Designing an antibody Fv against a Bacillus YlbF family regulator

The target is a YlbF family regulator from Bacillus, or possibly one domain of it. Its site is mostly helical and mixes hydrophobic side chains with glutamates and glutamines. All structures and outcomes here are computed, and none has been tested in the laboratory.

Target sequence: MKALLEQGPALETIIRGSREYQLLRKLAAEINADPAARQLIEDFRSIHHLLQEKQIRGENLSPADIQKLQVLESGLMQNPKTASYLQAEEQIFQAIQELNMMLARPMDEIYSGV

Starting Fv: VH: QVQLQESGPGLVKPSETLSLTCTVSGFYLRYYSIHWVRQAPGKGLEWLGVIIPFGWTIYNTPFTSRLTISVDTSKNQFSLKLSSVTAADTAVYYCARSYFTGIGHWGQGTLVTVSS VL: EIVLTQSPDFQSVTPKEKVTITCRASQSVNKNLHWYQQKPDQSPKLLIKHANQLASGIPSRFSGSGSGTDFTLTINSLEAEDAATYYCQQGNNYPVTFGQGTKLEIK

Backbone model:
């Protein structure tokens, strides 16, 4: 397994050099300089943290939680900076998910053969 | 490339449970919701429910007692179960992905006929 | 629940003409109103998101306008391939709802 982990730095370098990562860095600076855009991103992160915490605790979502999420999602997509940021972020995480699925294939093959 | 594919039996008997699977690929599930929408022959679109990030579900009011939507993230699969079906549940069933309320990517749909 | 009412239900149109379809919401949906095209035996296809934003790969002859309760889909120079049923959809409130549809045919 050590040889597998040794590939990690190369993958990190590829991500850091990608067009999507460079765009994220540029947009992060622009968002931080824009109080309205910064607040939208902060609120989005807070509601996602709340959703995750409630799921772990087995709590229910309130109608207020759901409405707050809907309002934030609309605002994020109508702001060009935050919309572009989220789209670029998604592209990177989509690639990571595909890589994870490829790495899991050997184990999936063993499990399907048993 | 974003793909959604519905699958399941095309024929279900009345009073039984309709069970469908939506297999997805080409996107990170963290920010996306999966909707189930159906369309009876010759009719309009009817929203059934959604599963949003972290597995939370929201169902259309008429279906709250009969509908279960779930996810298996290890398989990139979403499931729909609709219990106690009748002929009124005959429809094409779609799964569809939304990003911030816009439902931008739809599966091809699968016809389910409820018949004796 | 928010009811979306489209007008007209049906329209037969000559190619190259301008087509206007309206969608009225029973209460404000702000700009969380989206338009779809559905051809026979096909899935719905997103045309316009958030009232007025053209979806990726959609021809510029399609446009949307409106906010609040009154929305319009416009096809500025109709093509034969635009014969389809068109739906509006709101995402402002759960449950998500669709309009009843507007069928366009080519004369």
């Amino acid at each position: 397994m050590k040889a597998l982990l040794e590939q990690g730095p190369a993958l990190e370098t590829i991500i850091r050099g990608s067009r999507e990562y460079q765009l994220l860095r540029k947009l992060a600076a622009e968002i931080n300089a824009d109080p309205a855009a910064r607040q939208l991103i902060e609120d989005f992160r807070s509601i996602h943290h709340l959703l995750q915490e409630k799921q772990i605790r087995g709590e229910n979502l309130s109608p207020a939680d759901i409405q707050k999420l809907q309002v934030l999602e609309s605002g994020l997509m109508q702001n060009p900076k935050t919309a572009s940021y989220l789209q670029a972020e998604e592209q990177i995480f989509q690639a990571i998910q595909e890589l994870n699925m490829m790495l899991a294939r050997p184990m999936d093959e063993i499990y399907s053969g048993v | 490339q974003v793909q959604l594919q519905e699958s399941g039996p095309g024929l279900v008997k009345p009073s039984e449970t309709l069970s469908l699977t939506c297999t997805v690929s080409g996107f990170y599930l963290r920010y996306y919701s999966i909707h189930w929408v159906r369309q009876a022959p010759g009719k309009g679109l009817e929203w059934l429910g959604v599963i949003i990030p972290f597995g939370w579900t929201i169902y259309n009011t008429p279906f709250t007692s009969r509908l279960t939507i779930s996810v298996d993230t290890s398989k990139n699969q979403f499931s729909l179960k609709l219990s106690s079906v009748t002929a009124a549940d005959t429809a094409v069933y779609y799964c569809a992905r939304s990003y911030f309320t816009g439902i931008g990517h739809w599966g091809q749909g699968t016809l389910v006929t409820v018949s004796s | 629940e928010i009811v979306l009412t489209q007008s007209p239900d049906f329209q037969s149109v000559t190619p190259k003409e301008k087509v206007t379809i309206t969608c009225r919401a029973s209460q404000s949906v702000n700009k969380n109103l989206h338009w779809y095209q559905q051809k026979p035996d096909q899935s719905p296809k997103l045309l316009i998101k958030h009232a007025n934003q053209l979806a990726s790969g959609i021809p510029s002859r399609f446009s949307g306008s409106g906010s609040g309760t009154d929305f319009t889909l416009t096809i500025n120079s109709l093509e034969a391939e635009d014969a389809a049923t068109y739906y509006c959809q709101q995402g402002n409130n759960y449950p998500v709802t669709f309009g009843q549809g507007t069928k366009l045919e080519i004369k």

HC and LC mark the antibody's heavy and light chains, and unmarked residues belong to the target. Numbering runs sequentially along each chain. Each mutant is built on and compared with the working design, the best so far.

1. HC Trp56 lies against Leu51, Lys54, Gln55 and the Glu59–Leu61 loop, while HC Phe100 touches Phe44, Glu73, Leu76, Met77 and Leu86. What follows from HC p.Trp56Tyr with HC p.Phe100Leu? Prediction: The pair is tolerated, and the working design stays. The tyrosine keeps much of the packing and hydrogen-bonds to the target backbone, perhaps offsetting the leucine's loss of Leu76 and Leu86.

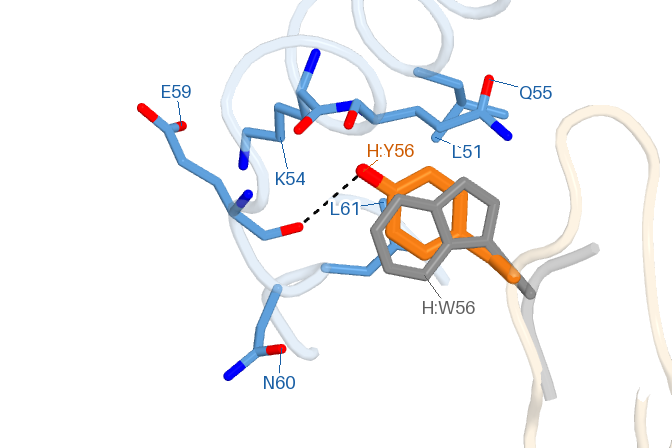
HC p.Trp56Tyr beside Leu51, Lys54, Gln55 and Leu61, with the old side chain gray, the new one orange and target residues blue. Throughout, dashed lines are the polar contacts of just the one model drawn; some don't hold up in repeat predictions, and the text doesn't count them.

2. HC Phe54 rests on His48, Leu51 and Gln52, and HC Tyr99 on Met77. How does HC p.Phe54Tyr with HC p.Tyr99Phe fare? Prediction: Highly advantageous, this mutant becomes the working design. HC Tyr54 keeps the same neighbors, while HC Phe99 reaches Phe44, Glu73 and Leu76 as well as Met77. Shedding the hydroxyl may let that ring settle into a largely hydrophobic patch, though neither mutation is tested alone.

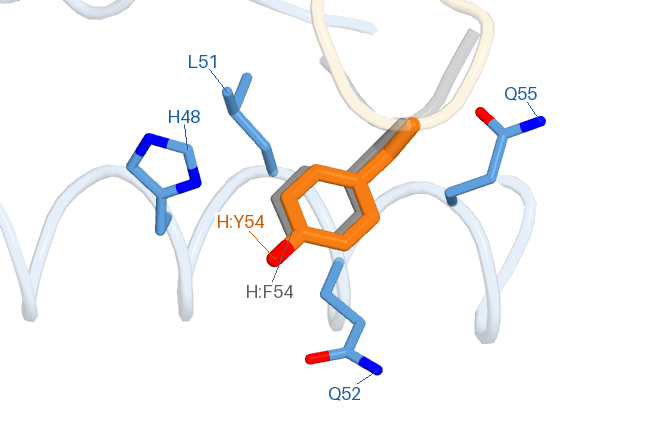
HC p.Phe54Tyr beside His48, Leu51, Gln52 and Gln55.

3. HC Gly26 grazes Gln94 and Glu98, and HC Tyr54 covers His48, Leu51 and Gln52. What do HC p.Gly26Thr and HC p.Tyr54Asp do? Prediction: They are severely damaging. The threonine meets Glu98, but neighboring backbone hydrogen bonds disappear. The aspartate hydrogen-bonds to His48 and loses Gln52. A charge beside Leu51 may be costly, as may losing glycine's flexibility.

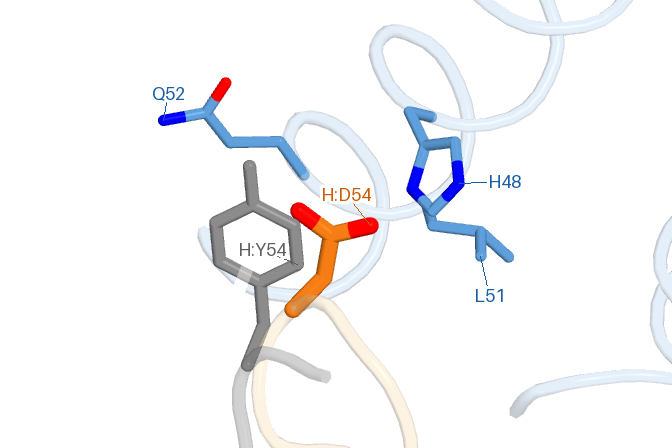
HC p.Tyr54Asp with His48, Leu51 and Gln52.

4. HC Pro53 shares His48 with HC Tyr54. What happens with HC p.Pro53Leu and HC p.Tyr54Ala? Prediction: The combination is damaging. The leucine still touches His48, but the alanine has no lasting contact, suggesting that the missing ring matters.

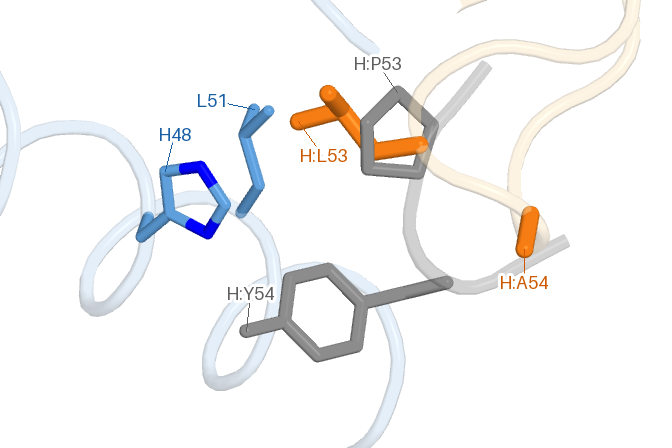
HC p.Pro53Leu and HC p.Tyr54Ala near His48 and Leu51, with the old binder overlaid on the new pose.

5. The HC Phe27 backbone hydrogen-bonds to Gln97, and HC Tyr28 lies along Glu90, Phe93, Gln94 and Gln97. How do HC p.Phe27Trp and HC p.Tyr28Trp compare? Prediction: They are tolerated but not carried forward. Neither tryptophan makes a firm contact. Gains elsewhere, including a salt bridge from HC Arg30 to Glu89, may compensate.

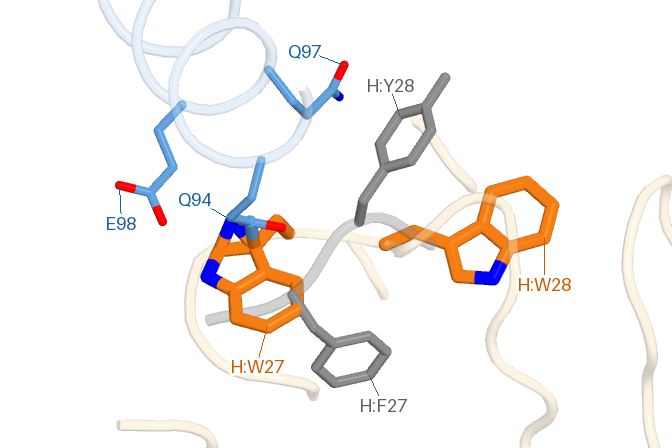
HC p.Phe27Trp and HC p.Tyr28Trp near Gln94, Gln97 and Glu98, with the old binder overlaid on the new pose.

6. HC Phe27 bonds to Gln97, while HC Trp56 spans Leu51, Lys54, Gln55, Asn60 and Leu61. What comes of HC p.Phe27Asn with HC p.Trp56Ser? Prediction: This mutant is damaging. The asparagine only brushes Gln97, and the serine retains just Leu61, probably being too small to bridge helix and loop.

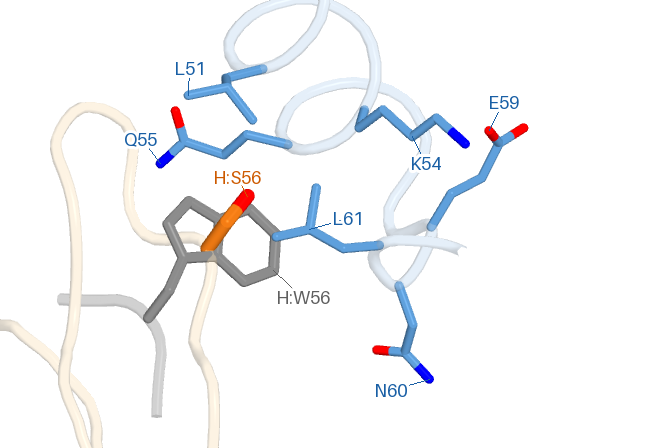
HC p.Trp56Ser among Leu51, Lys54, Gln55 and Leu61.

7. LC Gly91 skims Gln70, and LC Tyr94 leans on Ile66. What is the effect of LC p.Gly91Thr with LC p.Tyr94Ser? Prediction: The pair is tolerated, leaving the working design unchanged. The Ile66 contact goes, so it seems dispensable here. A backbone hydrogen bond from LC Thr91 to Gln70 replaces one from LC Asn92.

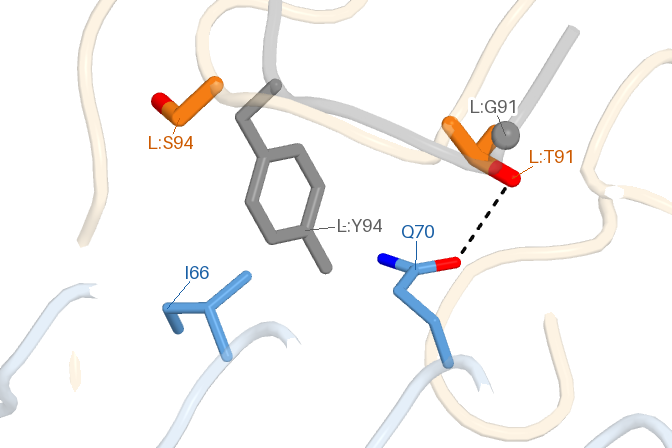
LC p.Gly91Thr and LC p.Tyr94Ser beside Ile66 and Gln70.

8. HC Tyr54 contacts His48, Leu51 and Gln52, and HC Phe100 now touches Leu69 and Glu73. What about HC p.Tyr54Leu with HC p.Phe100His? Prediction: The result is damaging. The antibody shifts, the leucine loses His48 while gaining a backbone hydrogen bond to Gln55, and the histidine meets only Phe44. Poorer packing at either position could be responsible.

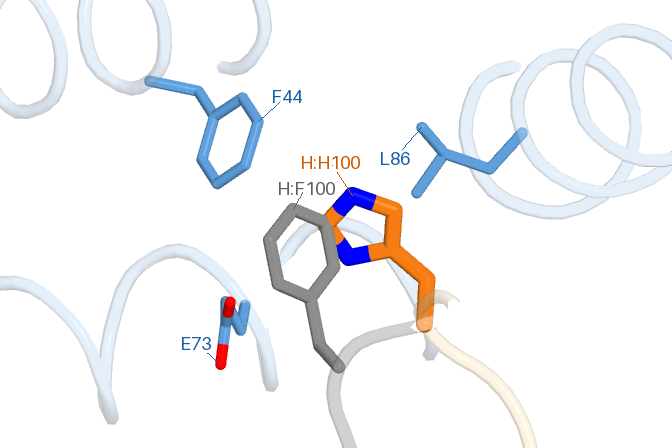
HC p.Phe100His near Phe44, Glu73 and Leu86, with the old binder overlaid on the new pose.

9. HC Tyr54 and HC Trp56 both touch Leu51, the latter also hydrogen-bonding to its backbone. How do HC p.Tyr54His and HC p.Trp56Phe perform? Prediction: Together they are damaging. The histidine trades packing against His48 for a hydrogen bond, and the phenylalanine loses Asn60 and the Leu51 bond. A smaller, more polar ring may fit HC position 54 poorly, but the effects cannot be separated.

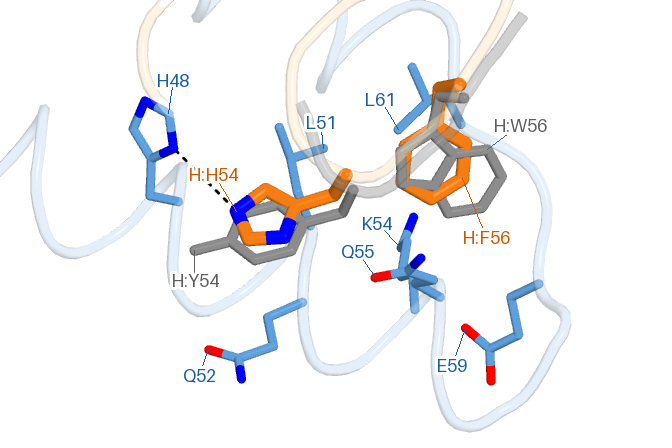
HC p.Tyr54His and HC p.Trp56Phe with His48, Leu51, Gln55 and Leu61.

10. The HC Leu29 backbone hydrogen-bonds to Gln97, and HC Tyr32 to Glu90. Where do HC p.Leu29Asn and HC p.Tyr32His lead? Prediction: The mutant is advantageous and becomes the working design. The asparagine has no stable contact, while the histidine keeps the Glu90 bond. HC Arg97 gains a salt bridge to Glu90 and a hydrogen bond to Gln94, possibly because the smaller ring makes room.

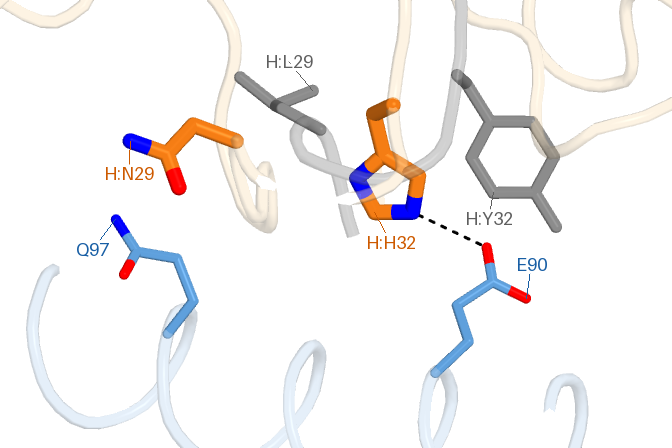
HC p.Leu29Asn and HC p.Tyr32His near Glu90 and Gln97.

11. HC Trp56 still stretches from Leu51 to Leu61, and LC His50 rests on Met77. What results from HC p.Trp56Phe with LC p.His50Leu? Prediction: The pair is advantageous, and both enter the working design. The phenylalanine holds Leu51, Lys54, Gln55 and Leu61, while the leucine touches Met77 and Gln78. A nonpolar partner plausibly suits methionine, and tryptophan's hydrogen bond appears unnecessary.

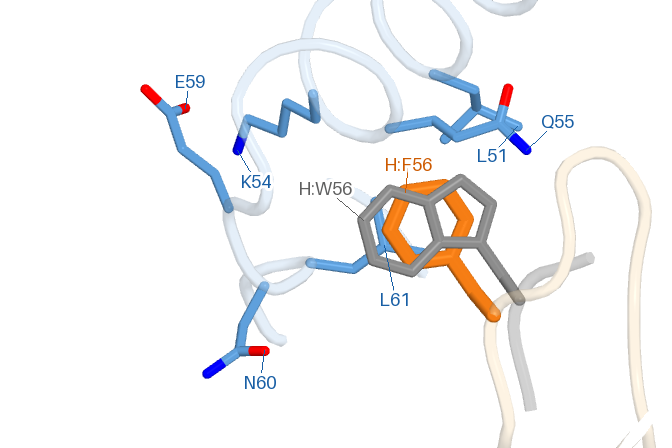
HC p.Trp56Phe beside Leu51, Lys54, Gln55 and Leu61.

12. HC Tyr54 and HC Phe56 now share Leu51 and Gln55. What if HC p.Tyr54Phe and HC p.Phe56Tyr move the hydroxyl between them? Prediction: The swap is tolerated but not kept. HC Phe54 preserves every contact, suggesting that the ring matters more there than the hydroxyl. HC Tyr56 exchanges some packing for hydrogen bonds to the target backbone.

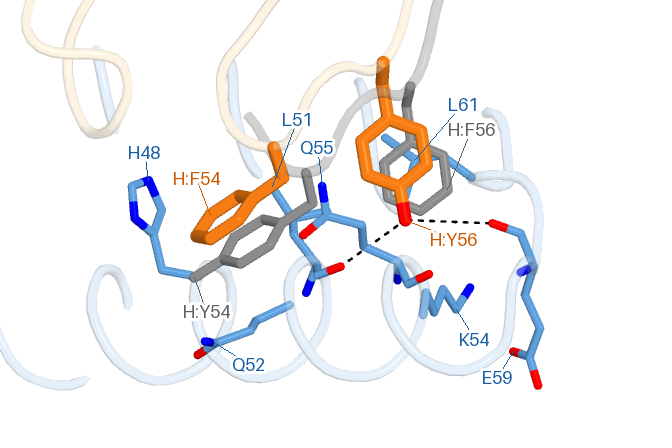
HC p.Tyr54Phe and HC p.Phe56Tyr with His48, Leu51, Gln55 and Glu59.

13. HC Phe56 sits among Leu51, Lys54, Gln55 and Leu61, while LC Lys31 just reaches Gln78. How does HC p.Phe56Leu with LC p.Lys31Asn turn out? Prediction: It is severely damaging. The leucine loses Gln55, the asparagine holds nothing steadily, and other residues lose contacts with Leu76 and Met77. The ring may help seat the wider interface, though the local changes hardly explain so large an effect.

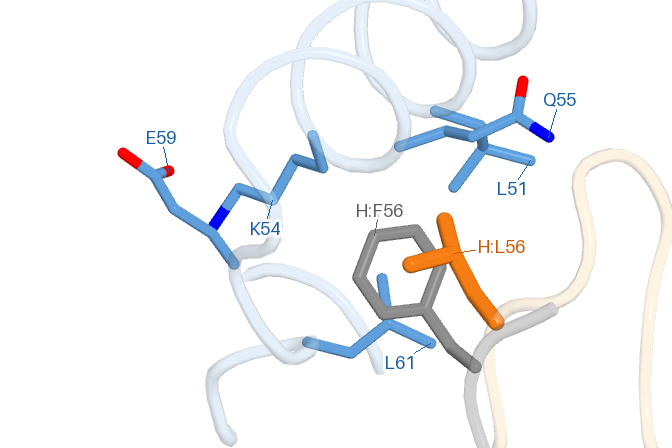
HC p.Phe56Leu among Leu51, Lys54, Gln55 and Leu61.

14. HC His32 hydrogen-bonds to Glu90, and LC Tyr94 lies against Ile66 and Gln70. What do HC p.His32Lys and LC p.Tyr94Leu bring? Prediction: The effect is damaging. The lysine forms a salt bridge with Glu90, but the leucine scarcely reaches its neighbors and HC Phe100 moves off Phe44 and Leu76. Disturbed packing may outweigh the new charge pair.

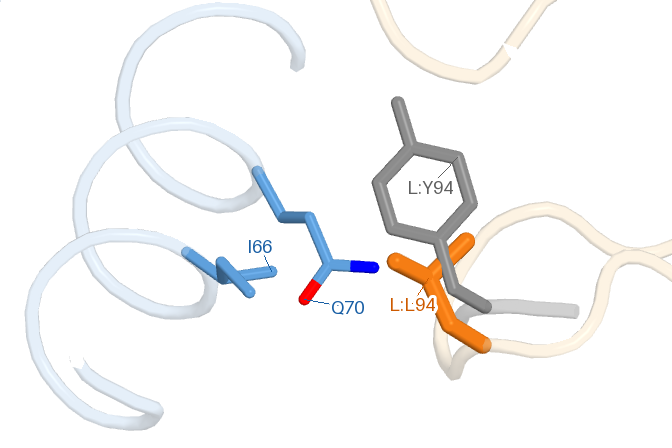
LC p.Tyr94Leu beside Ile66 and Gln70.

15. HC Tyr54 covers His48, Leu51, Gln52 and Gln55, and HC Arg97 pairs with Glu90. What follows from HC p.Tyr54Ala with HC p.Arg97Lys? Prediction: These mutations are jointly damaging. The alanine keeps only Leu51, and the shorter lysine loses the salt bridge despite its charge. Both losses probably contribute.

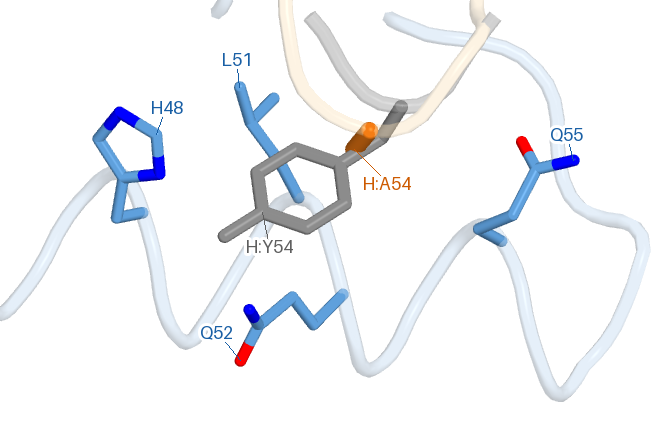
HC p.Tyr54Ala with His48, Leu51, Gln52 and Gln55.

The best design overall is mutant 11, carrying HC p.Leu29Asn, p.Tyr32His, p.Phe54Tyr, p.Trp56Phe and p.Tyr99Phe, plus LC p.His50Leu. This set is predicted to be highly advantageous relative to the start, and the interface is modelled with confidence.

Final Fv: VH: QVQLQESGPGLVKPSETLSLTCTVSGFYNRYHSIHWVRQAPGKGLEWLGVIIPYGFTIYNTPFTSRLTISVDTSKNQFSLKLSSVTAADTAVYYCARSFFTGIGHWGQGTLVTVSS VL: EIVLTQSPDFQSVTPKEKVTITCRASQSVNKNLHWYQQKPDQSPKLLIKLANQLASGIPSRFSGSGSGTDFTLTINSLEAEDAATYYCQQGNNYPVTFGQGTKLEIK

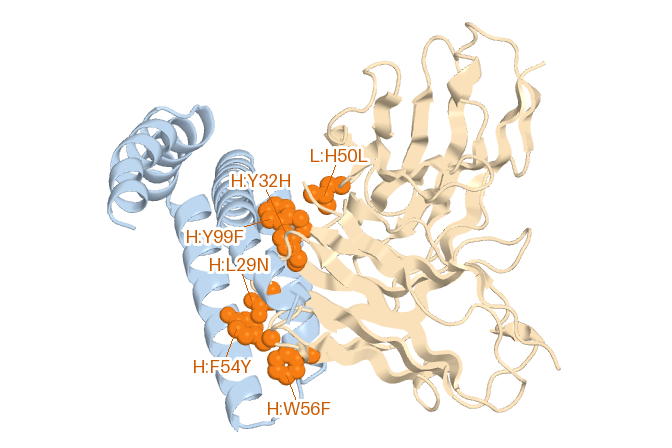
The final complex, with the target pale blue, the binder pale orange and side chains that differ from the start as orange spheres.

What does this target want? Since all mutations come in pairs, single-position preferences are inferences. The predictions favor tyrosine or phenylalanine at HC position 54, against His48, Leu51 and Gln52, and an aromatic ring at HC position 56, between Leu51 and Leu61. Around Met77 they favor nonpolar side chains: HC Phe99, HC Phe100 and LC Leu50. At Glu90 they favor a hydrogen bond from HC His32 together with a salt bridge from HC Arg97.

The predictions disfavor mutants with alanine, aspartate, leucine or histidine at HC position 54, serine or leucine at HC position 56, or lysine at HC position 32 or 97. They also suggest that a new hydrogen bond or salt bridge need not repay the loss of a well-seated ring.